# Editing a minibinder against a glutaredoxin

A proline, flanked by a cysteine and a tyrosine, lies at the heart of this site on mitochondrial Glutaredoxin-2 from Folsomia candida. The starting design was a helical minibinder of 73 residues. Every structure and binding effect described here was computed, and none was measured.

Target: MGNILGNQQPEQKQLSAMELKEIRGNLEKMIKENKVVVFSKTYCPYALKAKKTLDNLTKNYLVIELNGHPQGSEIQEILAQMTGASTVPRVFVGGVCIGGGDDTVRLYKSGELEKMLTN

Starting binder: QIEFKSVDELLEYYSEEQVLSAAREIFVRIYLELGMKITDEELEETFDDEDEREDFLSNLNEDDLREIAEFLQ

Co-folded model of the target and the binder:
């Protein structure tokens, strides 16, 4: 009794392939349309480190807090498929995943992160 | 001076309770380094939930793992 138009049943553990495809599409659009996107959790110290590091260079970055998001676990799973890592933070600059908190700090200290932000 | 590349390697030598206790210290240290206030709630959000605990442990880099091992030795 599936729906061909992507109508989704509310099932946390077993979202359909169509539901996951829709979420992925929304994530890809978000990543493409925003210079910096940080997928985060409000209490994660590595995510806080990444945000603090970015604050040195820009105030204009998008944060998605997964611990308050209705689809947070699904987003983490899709991010793992896209990037090879499920952990937060997952940081995107100019549509490219730069990694997690340690990668953000490393790129900041080398000056590479600033270059990526200015093109 | 044993080098560990993952939490799984630590668990070959130490109990989960030992590793988690040391990992809590890493969590607190990062907050202090950032000049941020930490409460029991942030610790509970991470360490009382299995998925959140595993997510945090997966973020531990080689320096963090070395620090844990040195603490537990």
């Amino acid at each position: 009794m599936g729906n061909i138009l992507g109508n989704q049943q509310p099932e946390q553990k077993q979202l359909s392939a169509m539901e996951l495809k829709e979420i992925r599409g929304n994530l890809e659009k978000m990543i493409k349309e925003n210079k910096v996107v940080v997928f985060s959790k409000t209490y994660c110290p590595y995510a806080l480190k990444a945000k603090k590091t970015l604050d040195n260079l820009t105030k204009n970055y998008l944060v998605i807090e997964l611990n308050g998001h209705p689809q947070g676990s699904e987003i983490q799973e899709i991010l793992a498929q896209m990037t090879g890592a499920s952990t937060v933070p997952r940081v995107f600059v100019g549509g490219v995943c730069i990694g997690g908190g340690d990668d953000t700090v490393r790129l900041y200290k080398s000056g590479e992160l600033e270059k990526m932000l200015t093109n | 001076q044993i080098e560990f590349k993952s939490v799984d390697e630590l668990l070959e030598y130490y109990s989960e309770e030992q590793v988690l206790s040391a990992a809590r210290e890493i969590f607190v240290r990062i907050y202090l380094e950032l000049g941020m206030k930490i409460t029991d709630e942030e610790l509970e959000e991470t360490f009382d939930d299995e998925d959140e605990r595993e997510d945090f442990l997966s973020n531990l880099n080689e320096d963090d793992l070395r620090e844990i091992a040195e603490f537990l030795q």

That proline, the target's Pro45, sat in a helix with Tyr46, Leu48, Lys49 and Lys52, just after a loop carrying Lys41 and Tyr43. The binder covered this helix with hydrophobic residues, including Phe27, Ile30, Tyr31, Leu34 and Phe56, while its polar side chains reached the target's Lys41, Gln76, Val88 and Asp102.

Each variant was built on the leading design at the time, the incumbent, and compared with it. Edits always refer to binder positions.

## Y31S+E45L

Y31S+E45L was predicted to diminish binding sharply. In helix 2, the binder's Tyr31 had hydrogen-bonded to the backbone of the target's Tyr43 and rested against Pro45 and Leu48. Binder Glu45, in helix 3, had also touched Tyr43. The variant had no reliable pose. Serine keeps a hydroxyl but lacks tyrosine's reach and ring, a plausible cost that cannot be separated from E45L.

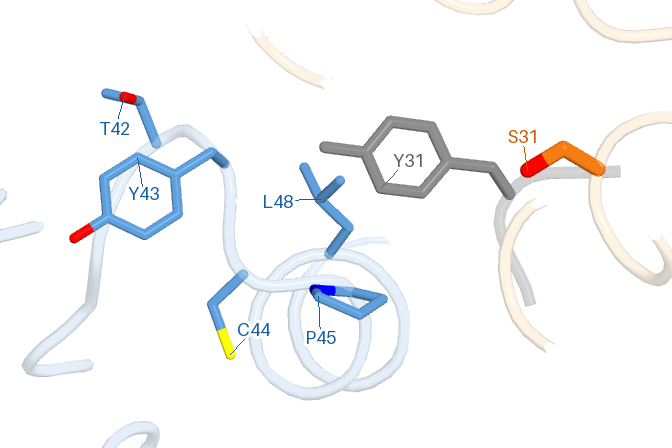
Y31S laid onto the earlier pose near target Tyr43, Pro45 and Leu48, with the old side chain gray, the new one orange and target residues blue. These views use one predicted model apiece and draw its polar contacts as dashes; the text follows the consensus of the predictions, so the two can differ.

## E42Q+N59Q

With E42Q+N59Q, the design was less likely to bind, by the model. Binder Gln42 still met the target's Tyr43, and Gln59, in helix 4, preserved asparagine's contact with target Tyr46 and hydrogen bond to the Val88 backbone. The losses lay elsewhere: binder Glu52's hydrogen bond to Tyr43 and Asp55's salt bridge with target Lys41. The longer amide may have nudged its neighbours.

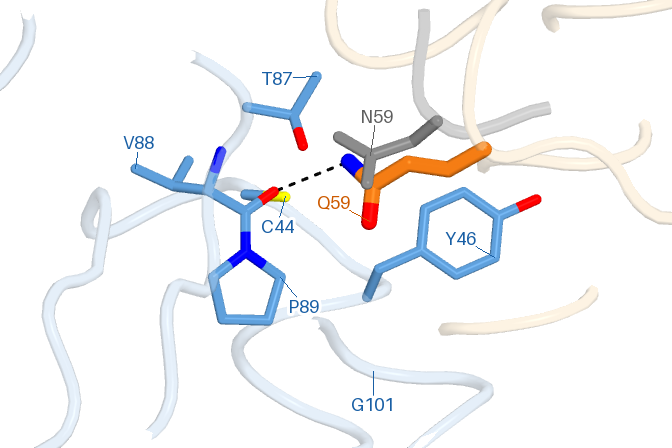
N59Q near target Tyr46, Thr87 and Val88.

## I30V+N59Q

Pairing I30V with N59Q produced a large drop in predicted binding. No dependable pose emerged. Since Gln59 had allowed one in the previous variant, suspicion fell on valine, which is a carbon shorter than the binder's Ile30 and may have covered the target's Pro45 and Tyr46 less fully.

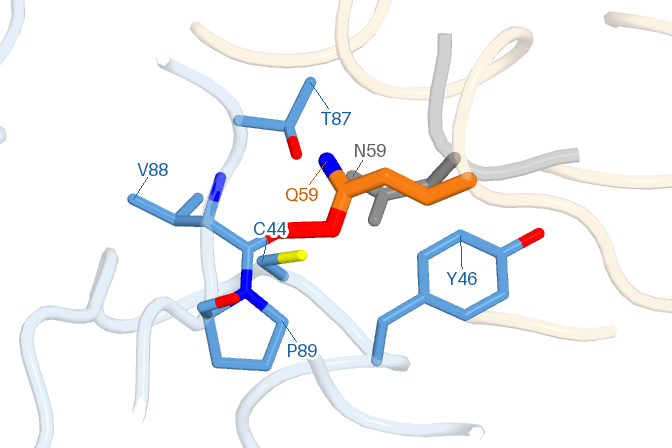
N59Q beside target Cys44, Tyr46 and Val88.

## L34F+E52D

L34F+E52D diminished predicted binding. At binder position 34, in helix 2, phenylalanine still touched the target's Lys49 and Lys52 but lost leucine's contact with Leu48 and the backbone hydrogen bond to Lys52. Binder Asp52, in helix 4, kept the salt bridge to target Lys41 but no longer engaged Tyr43. A rigid ring and a shorter acid may each have fitted less closely.

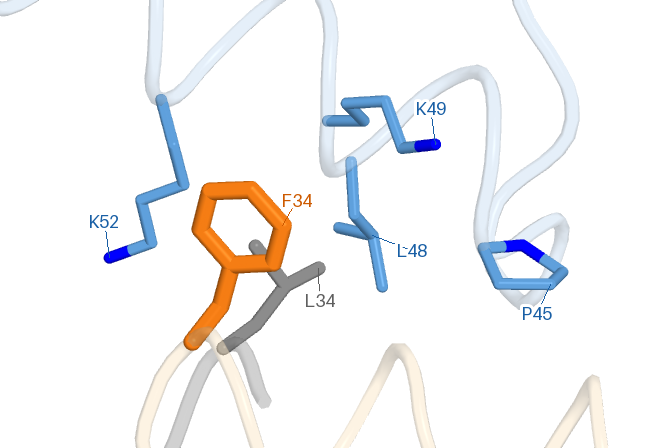
L34F near target Leu48, Lys49 and Lys52.

## F56L+N59M

The model rated F56L+N59M less likely to bind. The pose shifted, and binder residue 56, in helix 4, left the target's Pro45 and Tyr46 for Tyr43. Binder Met59 touched target Cys44 and Tyr46, but its side chain could not replace asparagine's hydrogen bond to Val88. The ring and the amide had probably helped hold the binder in register.

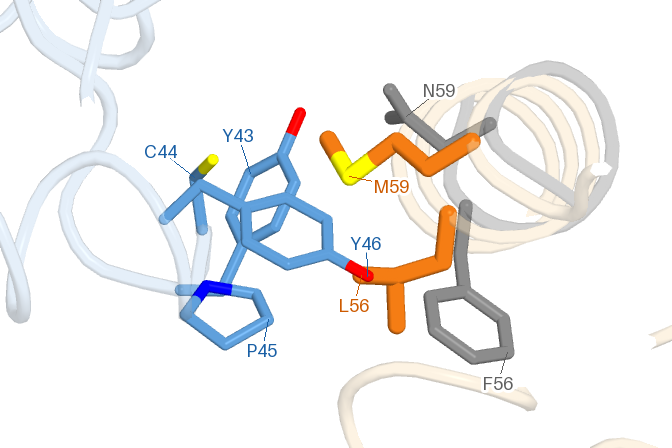
F56L+N59M near target Tyr43, Cys44, Pro45 and Tyr46, with the old binder laid onto the new pose.

## T46V+E54L

T46V+E54L was predicted to boost binding, and this variant became the incumbent. In helix 3, binder Thr46 had only grazed the target's Tyr43, whereas valine settled against it. Replacing a hydroxyl with a methyl plausibly suited the aromatic ring. Neither residue at binder position 54 made a lasting target contact, so its contribution was unclear. Binder Asp55 gained a hydrogen bond to the target's Val88 backbone, and Glu52 traded target Lys41 for Asn67.

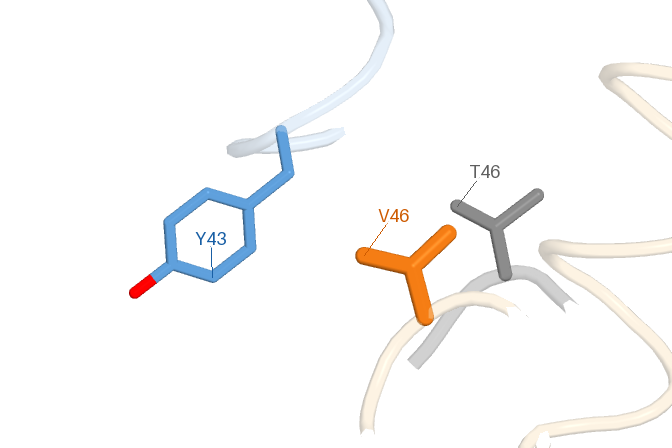
T46V beside target Tyr43.

## I30E+M36L

Predicted binding fell steeply with I30E+M36L. The model could not place the variant with confidence. Glutamate put a charge where binder Ile30 had covered the target's Pro45 and Tyr46, and burying a charge is usually costly. Leucine also shortened the binder's loop residue Met36, which had reached target Leu48 and Lys52.

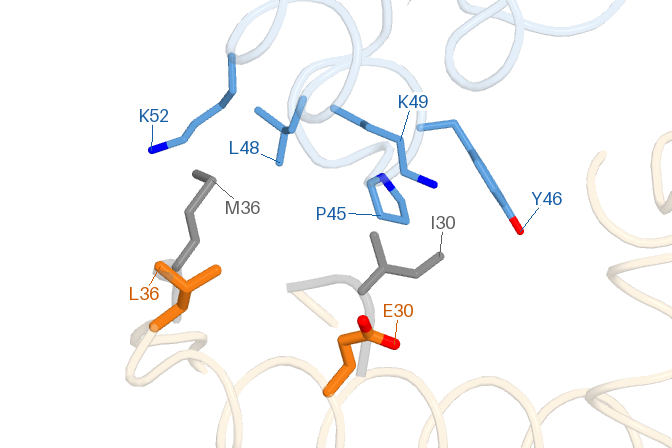
I30E+M36L laid onto the earlier pose near target Pro45, Tyr46, Leu48 and Lys52.

## D55V+F56I

D55V+F56I was much less likely to bind, by the model. Its pose was unresolved. Valine could not reproduce binder Asp55's polar links to the target's Lys41, Gln76 and Val88, and isoleucine removed the ring that had met Pro45 and Tyr46. Adjacent beta-branched residues may also have strained the binder's helix 4.

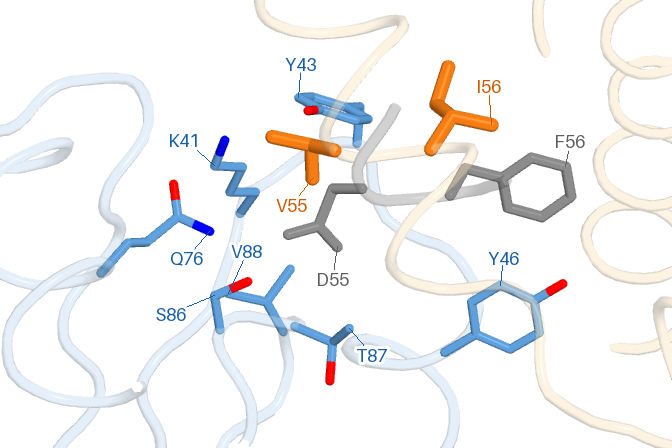
D55V+F56I near target Lys41, Tyr46, Gln76 and Val88.

## E42D+E52D

Shortening two acids with E42D+E52D was predicted to diminish binding. Binder Glu42 had touched and hydrogen-bonded to the target's Tyr43, while Asp42 made no sustained contact. Binder Asp52 exchanged a hydrogen bond to target Asn67 for a salt bridge with Lys41 and a hydrogen bond to Tyr43. Those new links did not yield a net gain, perhaps because helix 3 had lost some of its hold on Tyr43.

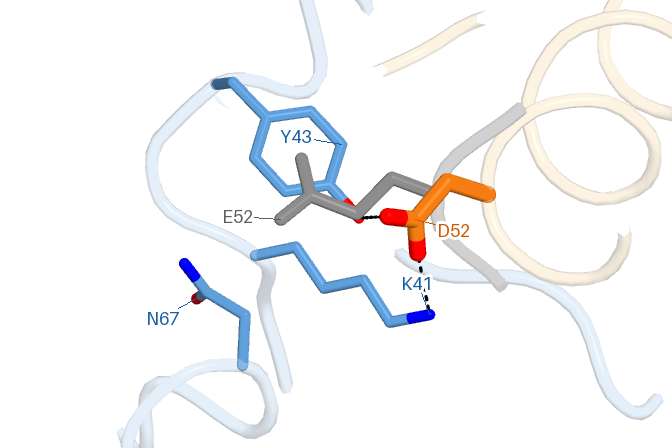
E52D among target Lys41, Tyr43 and Asn67.

## Y31M+F56M

For Y31M+F56M, the model forecast a large loss of binding. No trustworthy pose remained. Methionine is hydrophobic, but its flexible chain probably substituted poorly for the two binder rings around the target's Pro45. It also could not supply Tyr31's hydrogen bond to the target backbone.

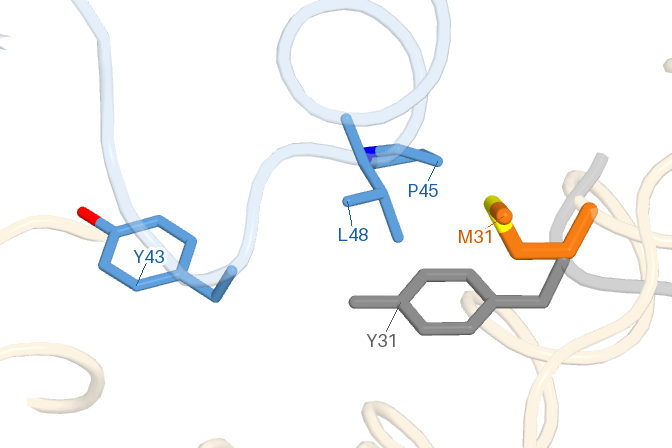
Y31M near target Tyr43, Pro45 and Leu48.

## Y31I+D55K

Y31I+D55K greatly diminished predicted binding. The complex had no convincing arrangement. Isoleucine removed binder Tyr31's ring and hydroxyl, while Lys55 put a positive charge where aspartate had paired with the target's Lys41. Lost packing, repulsion or both could have been responsible.

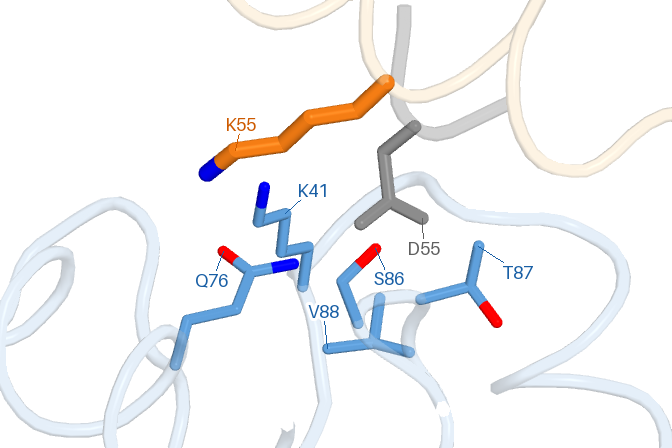
D55K laid onto the earlier pose near target Lys41, Gln76 and Val88.

## Y31W+F56I

By the model, Y31W+F56I was far less likely to bind. Again the pose was uncertain. Tryptophan kept binder position 31 aromatic, but it is bulkier and presents its hydrogen-bond donor differently. Isoleucine meanwhile took away the binder's Phe56 ring, so the result did not show whether tryptophan alone would fit.

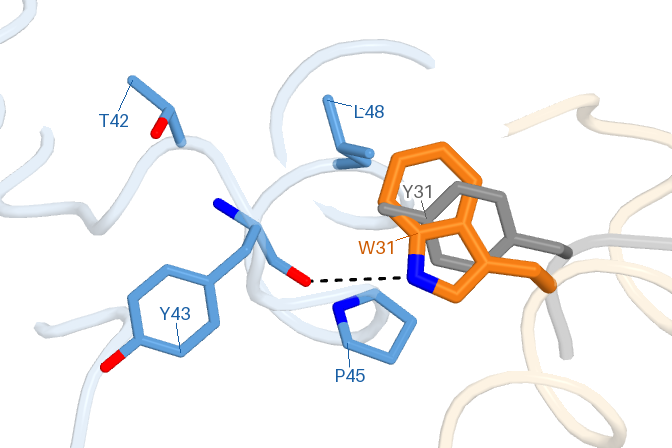
Y31W near target Tyr43, Pro45 and Leu48.

## Y31F+F56K

Y31F+F56K was expected to diminish binding severely. The model found no settled pose. Phenylalanine removed only the hydroxyl of binder Tyr31, but Lys56 introduced a charge where a ring had met the target's Pro45 and Tyr46. That harsher edit obscured what the hydroxyl was worth.

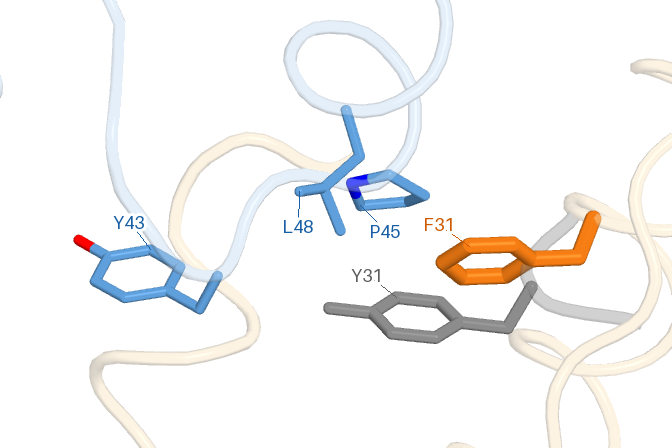
Y31F near target Tyr43, Pro45 and Leu48.

## I30F+F56I

Swapping residue types with I30F+F56I made binding much less likely, by the model. No credible pose resulted. Binder Ile30 and Phe56 had both touched the target's Pro45 and Tyr46, and the swap preserved their combined composition. This patch therefore appeared to depend on shape as well as hydrophobicity.

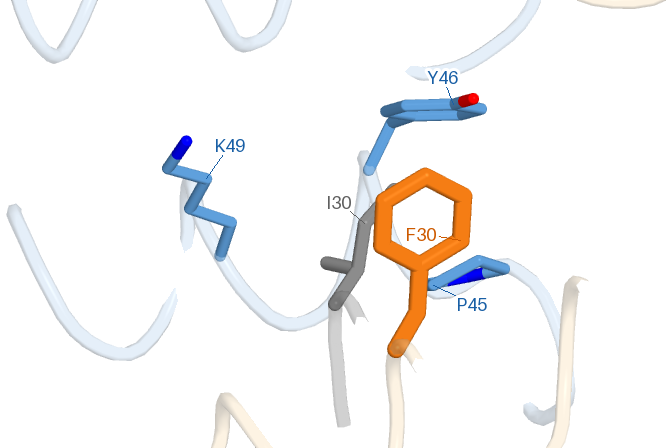
I30F near target Pro45, Tyr46 and Lys49.

## I30L+D55N

I30L+D55N boosted predicted binding and took over as the incumbent. Binder Leu30 maintained contact with the target's Pro45 and Tyr46. Binder Asn55 gave up the salt bridge but lay against target Lys41, Thr87 and Val88, retaining the hydrogen bonds to Gln76 and the Val88 backbone. The backbone of binder Asp51 also gained a hydrogen bond to Lys41. A neutral amide, able to both donate and accept, may have suited this spot, although the edits were not tested separately.

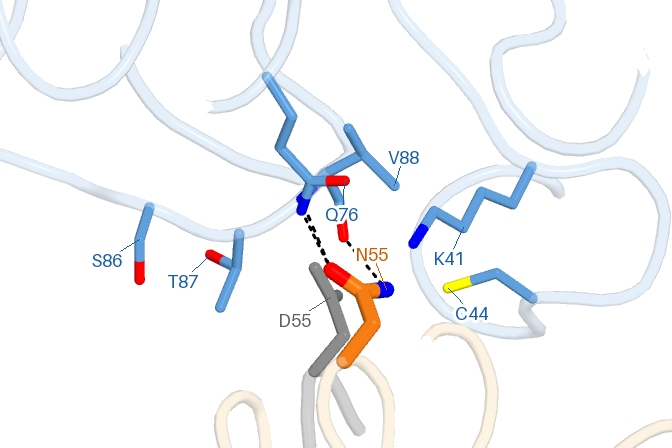
D55N among target Lys41, Gln76, Thr87 and Val88.

## L20Q+L60I

L20Q+L60I was predicted to diminish binding substantially. In the incumbent, binder Leu20 in helix 2 had touched Ile4, near the target's N-terminus. Gln20 did not, binder Leu11, Glu16 and Val19 also let go of it, and the pose shifted. In a binder loop, residue 60 only brushed target Tyr46 before and after. A polar residue at position 20 may also have disturbed the binder's own helix packing.

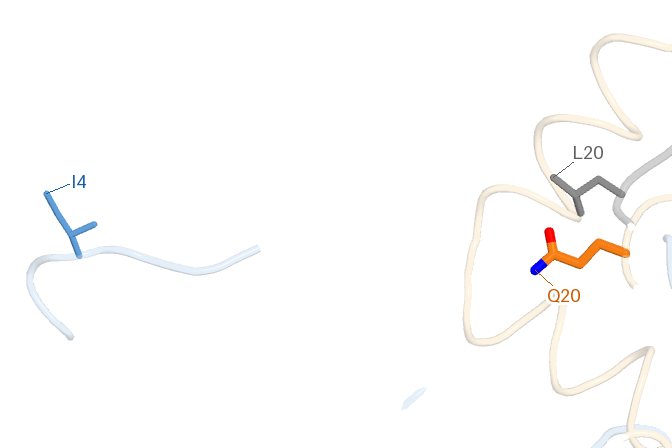
L20Q near target Ile4.

## E52R+N55S

The E52R+N55S variant was far less likely to bind, by the model. Binder Arg52 leaned on the target's Tyr43, which glutamate had hardly touched, but brought positive charge near Lys41. Binder Ser55 lost asparagine's hydrogen bonds to target Gln76 and Val88, probably because it was too short. Binder Asp51's backbone bond to Lys41 disappeared too.

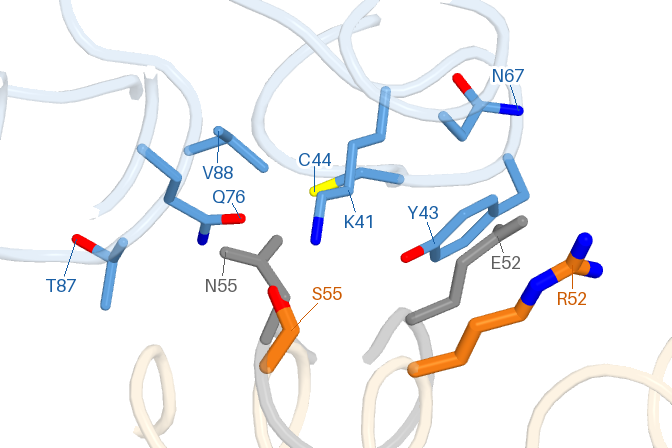
E52R+N55S near target Lys41, Tyr43, Gln76 and Val88.

## L11I+V19I

A large decline in predicted binding followed L11I+V19I. Binder Leu11 in helix 1 and Val19 in helix 2 had both rested against the target's Ile4. Ile11 only skimmed it, Ile19 had no stable contact, and binder residue 42 lost touch with target Tyr43. These changes did not clearly explain so large a decline from such conservative edits.

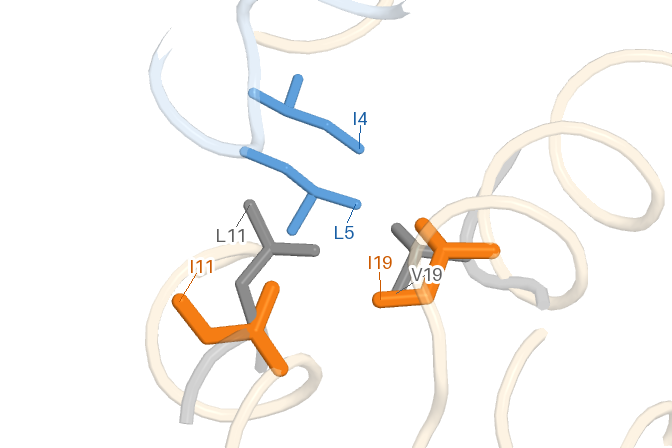
L11I+V19I near target Ile4 and Leu5.

## L30I+E42A

L30I+E42A was more likely to bind, by the model, and became the incumbent. The restored binder Ile30 covered the target's Pro45 and Tyr46 as leucine had. Binder Ala42 still touched target Tyr43, while binder Glu41 and Glu45 moved against that ring, with Glu41 also forming a hydrogen bond. The small, helix-favoring alanine may have let helix 3 sit closer, though neither edit was isolated. Binder residues 16, 19 and 20 released target Ile4, suggesting that those contacts were dispensable.

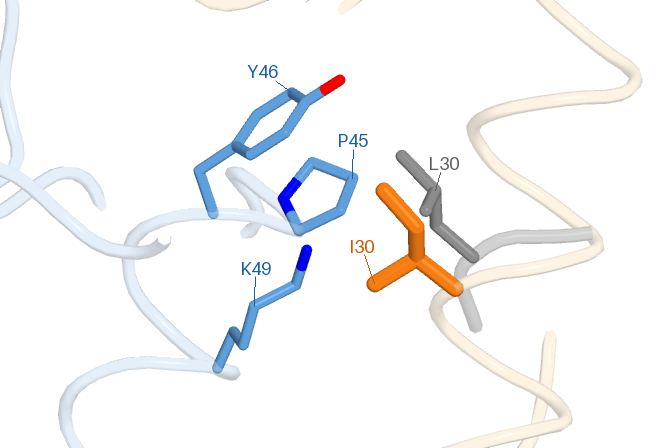
L30I near target Pro45, Tyr46 and Lys49.

## The resulting design

The best design overall carried E42A+T46V+E54L+D55N, with position 30 back at isoleucine. Its interface was modelled with confidence, and it was predicted to bind far better than the start.

Final binder: QIEFKSVDELLEYYSEEQVLSAAREIFVRIYLELGMKITDEALEEVFDDEDERLNFLSNLNEDDLREIAEFLQ

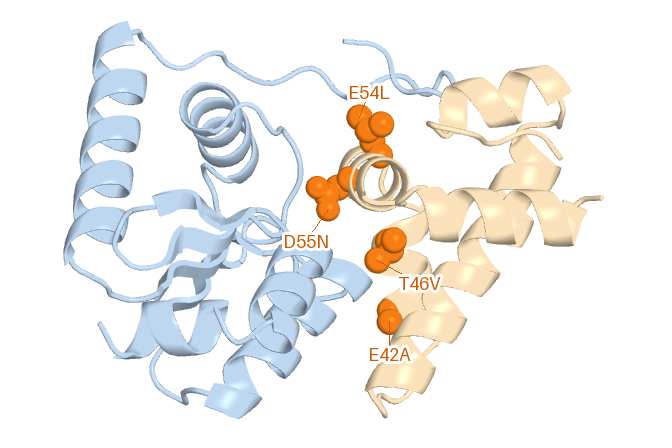
The final complex, with the target pale blue, the binder pale orange and side chains that differ from the start as orange spheres.

## What this target wants

The predictions favored a closely fitted hydrophobic cover over the target's Pro45, Tyr46 and Leu48. On the binder, that meant Phe27, isoleucine or leucine at 30, Tyr31, Leu34, Met36 and Phe56. Every variant that replaced Tyr31 or Phe56 fared worse, though always with a second edit.

Around the target's Tyr43, they favored small nonpolar side chains at binder positions 42 and 46, with glutamates at 41 and 45 alongside. At the polar edge, binder Asn55 and Asn59 supplied hydrogen bonds to the target's Val88 backbone, with Asn55 also reaching Gln76. Binder Asn61 bonded to target Asp102, and binder Asp64 to target Tyr46.

The predictions argued against charges in the hydrophobic cover, swapping its rings and branched side chains, and positive residues facing the target's Lys41. A salt bridge to that lysine appeared optional, whereas close packing and hydrogen bonds to the target backbone persisted in each design carried forward.